# Designing a minibinder against a VRR-NUC domain-containing protein

Our target was a VRR-NUC domain-containing protein.

Target sequence: MLENKIERYLKDEIEKINGKTFKFSSPGNNGVPDRIILHQGNTYFVELKKPGEKLRPLQKAVKKRFNKLGFNVYVLDSIDSVNGFIANIGGDQFHD

Starting binder: MKKRVRLIPKINDDDSLILEDVEADDEEAERLTKEQLKRFAKLGGYRWAKRLIPVVEALNELFQ

A model of the two together, with the target as the first chain:
Amino acid sequence: MLENKIERYLKDEIEKINGKTFKFSSPGNNGVPDRIILHQGNTYFVELKKPGEKLRPLQKAVKKRFNKLGFNVYVLDSIDSVNGFIANIGGDQFHD
Amino acid sequence: MKKRVRLIPKINDDDSLILEDVEADDEEAERLTKEQLKRFAKLGGYRWAKRLIPVVEALNELFQ
């Protein structure tokens, strides 16, 4: 219920900044992130959690493997965390 | 040609992206992946499909 509200909010905010998001799954590979986000040529992965919920051990291991490939995996558990994520990717942080 | 498990992207109408395990040789896996991404590109997703190619390739490498 609350997780679905956060997911809908994330999707709406990504669309506002002209990004694209997919619900992501790989049935043969447990612990993959819940969503992939494409914005301005960059790829981000997101795990959606209930407020205060942490990554399970397998999800932590998968996040580390994704990081080694150069993929960031963000853990979002609130509207505020989504706002911070949107500001981070939409704030043009990597311009000189 | 030796078949092995490959991750083939499936993009559904509800904007879900599923990497399905498919037993395929290299030629078949490449063909199936290109077909799915080309179909998505024709539906207006060209710039997104182009970005997904290296993602699918990297994840196939990761999970091999």
């Amino acid at each position: 219920m609350l997780e679905n509200k956060i997911e809908r909010y994330l999707k709406d905010e990504i669309e506002k900044i002209n990004g694209k998001t997919f619900k992501f799954s790989s049935p043969g590979n447990n612990g993959v992130p819940d969503r992939i986000i494409l914005h301005q040529g960059n790829t981000y992965f997101v795990e959606l959690k209930k407020p205060g919920e942490k990554l399970r051990p397998l999800q932590k291991a998968v996040k580390k493997r994704f990081n080694k490939l150069g993929f960031n995996v963000y853990v979002l558990d609130s509207i505020d965390s989504v706002n911070g994520f949107i500001a981070n990717i939409g704030g043009d942080q990597f311009h000189d | 040609m030796k078949k092995r498990v490959r991750l083939i992207p499936k993009i559904n109408d509800d904007d879900s992206l599923i990497l399905e395990d498919v037993e395929a040789d290299d030629e078949e896996a490449e063909r199936l992946t290109k077909e799915q991404l080309k179909r998505f590109a024709k539906l207006g997703g060209y710039r997104w499909a182009k970005r997904l190619i290296p993602v699918v390739e990297a994840l196939n490498e990761l999970f091999q």

Every structure and binding effect here was predicted by computer, not measured.

## The paired strands and the helix beside them

In the Asp15Gln and Leu19Val variant, the binder's predicted hold on the target was weaker. Binder residue 15 lost its salt bridge to target Lys20 and its backbone bond to target Lys23. Val19 now bonded to that Lys23, suggesting the binder's second strand had slipped along its partner.

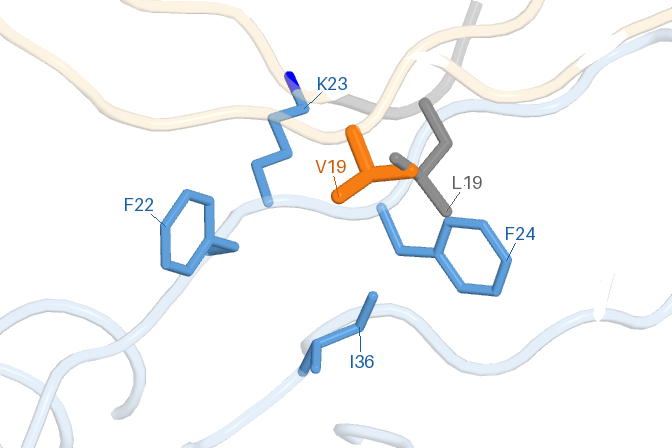
Leu19Val, overlaid on the new pose, with the old side chain gray, the new one orange, and target Phe22, Lys23, Phe24 and Ile36 blue. The close-ups each come from a single predicted structure, whose polar contacts are dashed; the description keeps to bonds found in a majority of the models.

With Leu19Thr and Val55Tyr, predicted affinity fell sharply. Leu19 had lain against target Phe24, and Val55 against target Thr43 and Phe71. No reliable pose emerged, so we could only suspect polarity at one site or crowding at the other.

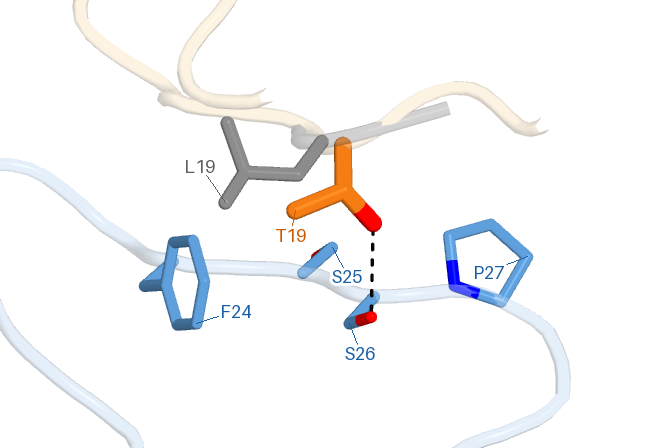
Leu19Thr beside target Phe24, Ser25, Ser26 and Pro27.

As a variant of the current lead, Leu17Phe with Leu62Met was predicted to bind about equally well. Phe17 kept leucine's contacts with target Phe22 and Phe24 and also reached Ile36, while Met62 kept the same partners. Both seemed tolerated, but we kept the starting design.

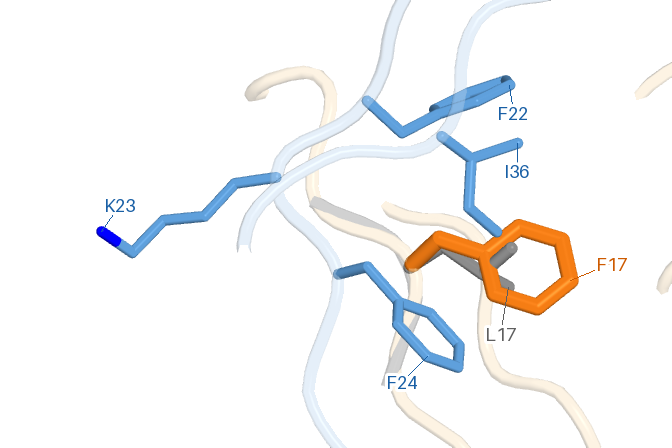
Leu17Phe among target Phe22, Lys23, Phe24 and Ile36.

In the Leu7His and Asp15Trp design, the modelled grip was weaker. Binder position 7 only grazed the target either way. Trp15 leaned on target Lys20 and Phe22, but the salt bridge was gone, and binder Leu17 lost Phe22. Packing may have been a poor substitute for charge.

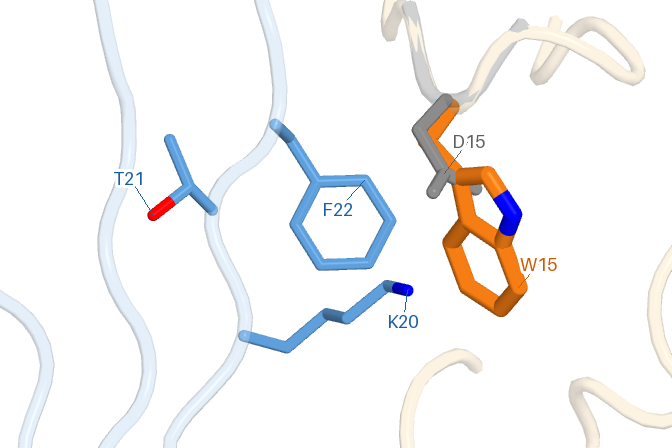
Asp15Trp near target Lys20, Thr21 and Phe22.

With Asp15Tyr and Leu59Phe, computed affinity fell. Phe59, on the binder's second helix, added target Val32 and Phe45 to its neighbours. Tyr15, however, behaved like the tryptophan, giving up the salt bridge while binder Leu17 lost target Phe22.

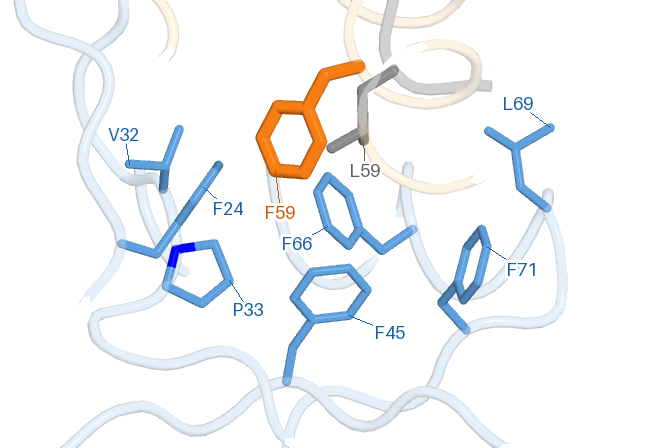
Leu59Phe among target Phe24, Val32, Phe45 and Phe66.

Asp15Met with Val55Phe made a much weaker predicted binder. Phe55 reached target Phe24, Ile36 and Phe45, but the salt bridge vanished, and binder Leu17 and Leu52 both lost target Phe22. Perhaps the ring wedged the surfaces apart, which would also fit the earlier tyrosine.

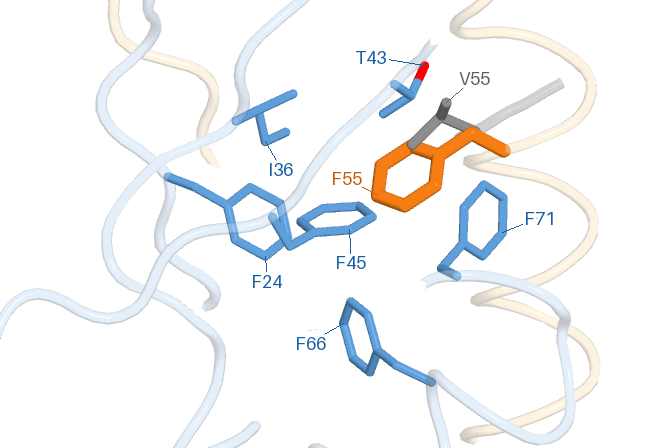
Val55Phe among target Phe24, Ile36, Phe45 and Phe71.

## The hydrophobic face of the target's sheet

In the Leu17Phe and Arg51Leu variant, the predicted hold was stronger, and this became the current lead. Phe17 again reached target Ile36. Leu51 gave up arginine's hydrogen bonds to target Gly41 and Thr43 but stayed against Leu38 and Gly41, while binder Phe40 picked up target Lys20 and binder Trp48 picked up target His39. Leucine may have suited this greasy patch better, though neither change was tested alone.

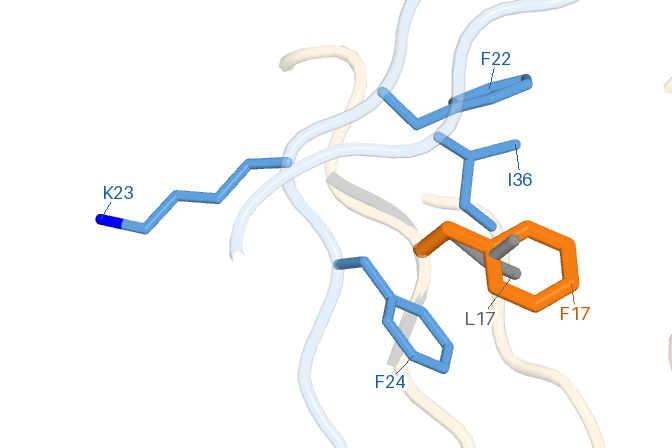
Leu17Phe with target Phe22, Lys23, Phe24 and Ile36.

With Leu52Phe and Leu62Val, expected affinity dropped below the current lead's. Phe52 gained target Ile36, but the shorter Val62 no longer reached target Leu69. The new contacts of binder Phe40 and Trp48 also disappeared, hinting that the helices had resettled.

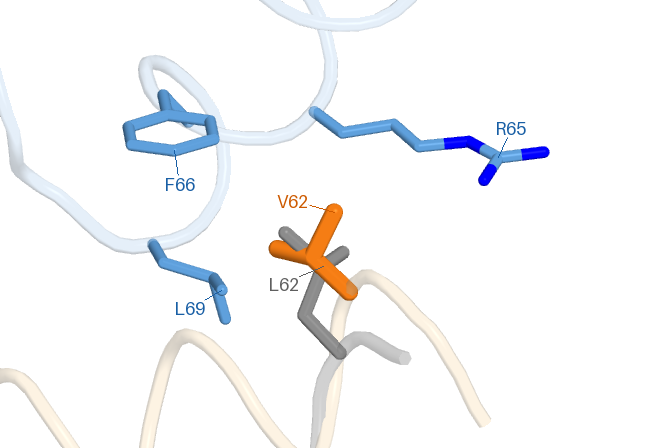
Leu62Val facing target Arg65, Phe66 and Leu69.

Ile18Val with Trp48Thr gave a far weaker binder in the prediction. Val18 still touched target Pro27. Tryptophan had spanned target Gly19, Lys20, Leu38 and His39, whereas threonine kept only Leu38, and binder Asp15 lost its salt bridge. The broad ring probably helped organize this corner.

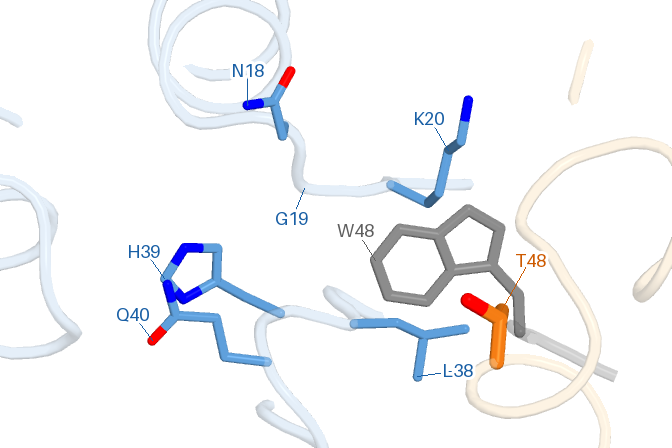
Trp48Thr near target Gly19, Lys20, Leu38 and His39.

In the Asp15Glu and Leu19Phe design, the modelled hold was much weaker. The longer glutamate kept the salt bridge, but lost its backbone bond to target Lys23 and approached the target's own Glu15, a likely repulsion. Phe19 lost the hydrogen bond to target Ser26, and binder Phe17 left target Phe24 and Ile36.

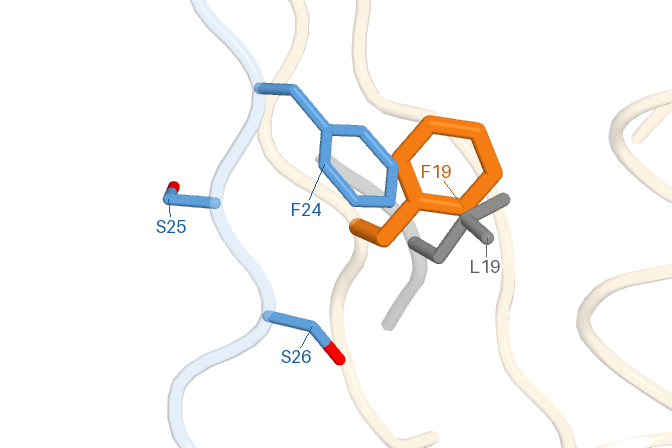
Leu19Phe beside target Phe24, Ser25 and Ser26.

## The rim of the interface

With Leu51Ala and Phe63His, predicted affinity declined. Alanine hardly reached target Leu38, and the more polar histidine left target Val32 and only brushed Asn29. Both changes seemed to strip away useful hydrophobic contact.

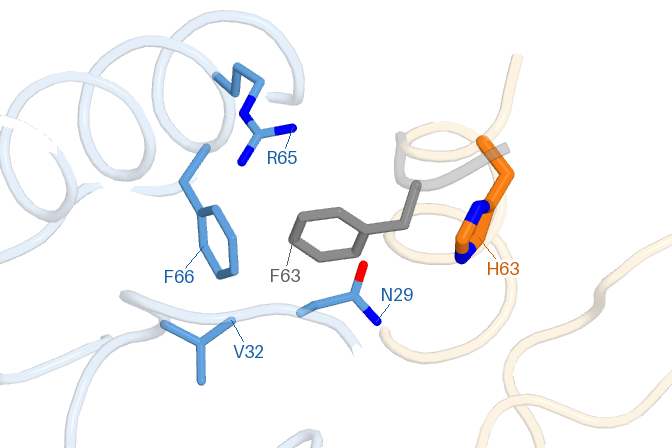
Phe63His near target Asn29, Val32, Arg65 and Phe66.

Leu19Ile with Asp21Lys was a far weaker predicted binder. Ile19 kept all of leucine's contacts, and binder residue 21 merely skimmed the target loop around Gly28, before and after. The contacts did not explain this loss.

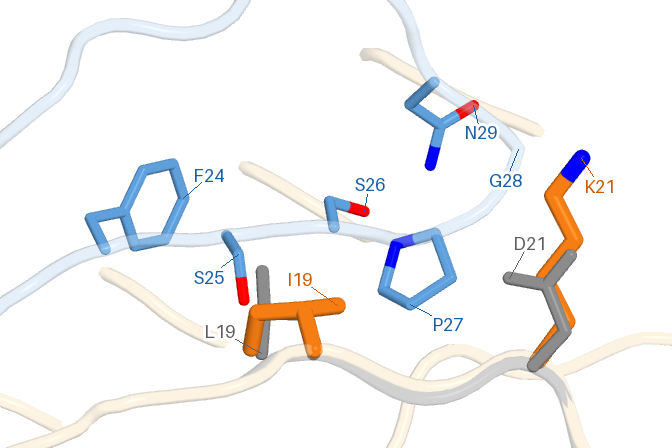
Leu19Ile and Asp21Lys along the target from Phe24 to Asn29.

In the Ala58Lys and Leu62Met variant, the computed hold was stronger, making it the current lead. Alanine had touched only target Phe71; lysine also lay along Leu69 and hydrogen-bonded to its backbone. Met62 kept leucine's contacts, and binder Val55 moved from target Thr43 to Phe45. Lysine's long stem and polar tip plausibly suited this edge, although the credit belonged to the pair.

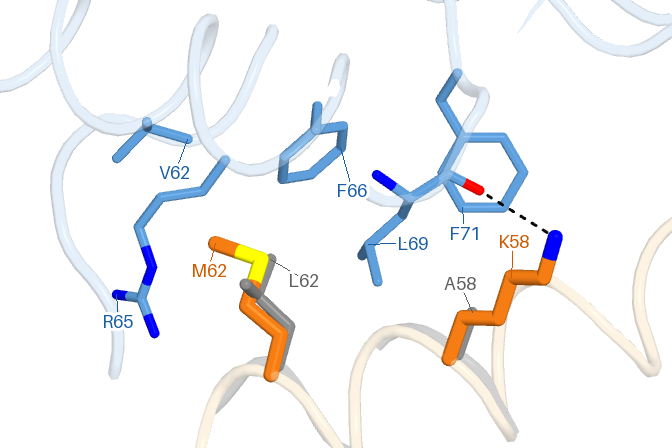
Ala58Lys and Leu62Met against target Arg65, Phe66, Leu69 and Phe71.

With Leu19Val and Phe63Tyr, modelled affinity fell below the current lead's. This time Val19 kept leucine's contacts. Tyr63 hydrogen-bonded to target Asn29 but gave up packing there and on Val32. Together with the histidine, this suggested a preference for a nonpolar ring.

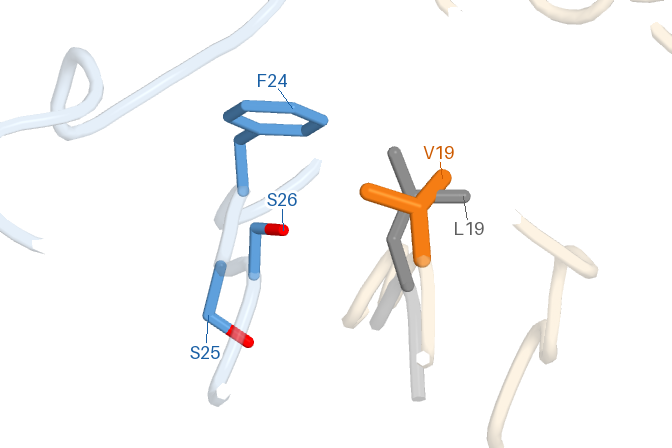
Leu19Val beside target Phe24, Ser25 and Ser26.

## Around the target's Phe22 and Leu38

Leu7Arg with Leu52Arg was expected to bind far more weakly. Binder position 7 remained peripheral. Arg52 abandoned target Phe22 and Leu38 for a backbone bond to Gly41, and binder Leu51 lost that Leu38 too. A charge was probably unwelcome in this hydrophobic cluster.

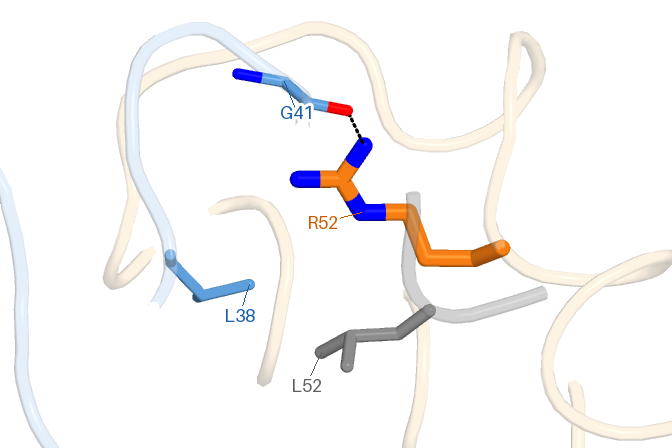
Leu52Arg, overlaid on the new pose, near target Leu38 and Gly41.

In the Phe17Tyr and Leu52Ile variant, the predicted grip was far weaker. Ile52 kept its partners, but the pose shifted. Tyr17 lost target Phe24, Ile36 and the backbone bond to Ser25, while binder Asp15 lost its salt bridge and backbone bond. Burying a hydroxyl may have been too costly.

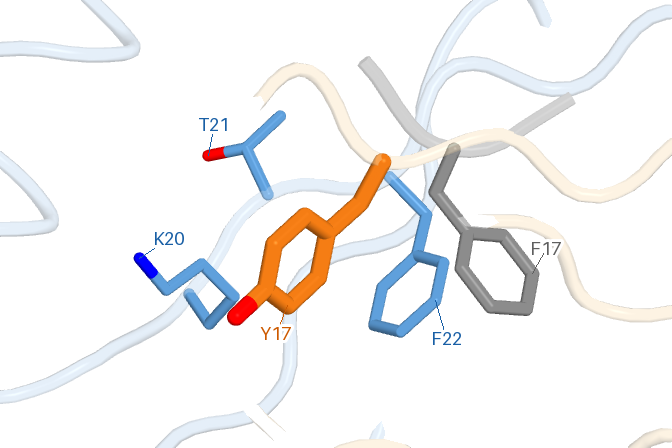
Phe17Tyr, overlaid on the new pose, near target Lys20, Thr21 and Phe22.

With Leu51Val and Lys58Ile, computed affinity fell steeply. Valine, like alanine earlier, seemed too short to pack against target Leu38. Isoleucine still touched target Leu69 and Phe71, but its side chain could not donate lysine's hydrogen bond.

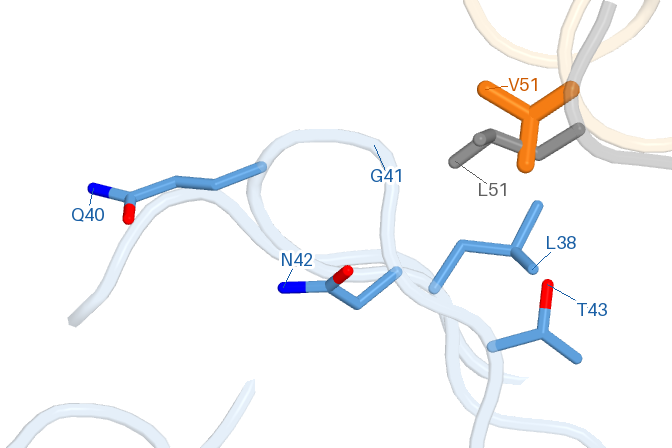
Leu51Val near target Leu38, Gly41 and Thr43.

## What the target asks of a binder

The best design carried Leu17Phe, Arg51Leu, Ala58Lys and Leu62Met. Its interface was confidently modelled, and it was predicted to bind far better than the starting design.

Final binder: MKKRVRLIPKINDDDSFILEDVEADDEEAERLTKEQLKRFAKLGGYRWAKLLIPVVEKLNEMFQ

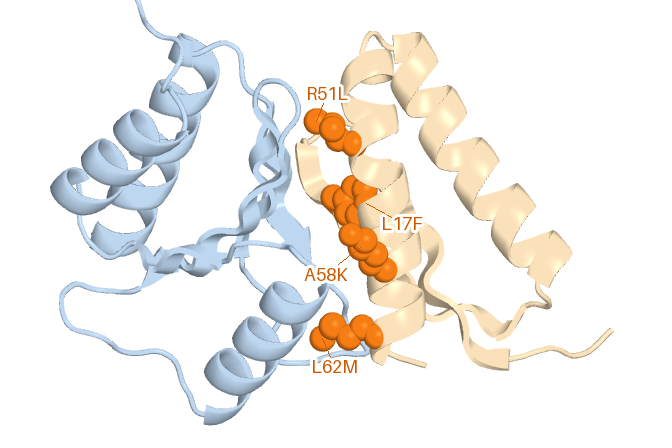
The final complex, with the target pale blue, the binder pale orange, and changed side chains as orange spheres.

Because changes came in pairs, preferences at single positions remained inferences. The predictions favored a binder strand paired with the backbone of target Lys23 and Ser25. Along it, they favored aspartate at 15 for target Lys20, phenylalanine or leucine at 17 over target Phe22 and Phe24, and leucine at 19.

On the binder's second helix, they favored broad Trp48 with Leu51 and Leu52 around target Leu38, and compact Val55 against target Phe45 and Phe71. Further along came Lys58 bonding to target Leu69, leucine or methionine at 62 against the target's helix, and nonpolar Phe63 on target Val32.

The predictions argued against replacing the binder's Asp15 or Leu19, putting rings at 55, shortening 48, 51 or 62, and adding polar groups at 17, 52 or 63. Extra contacts at one position often came with losses elsewhere, so the favored side chains filled their space while leaving the strand pairing intact.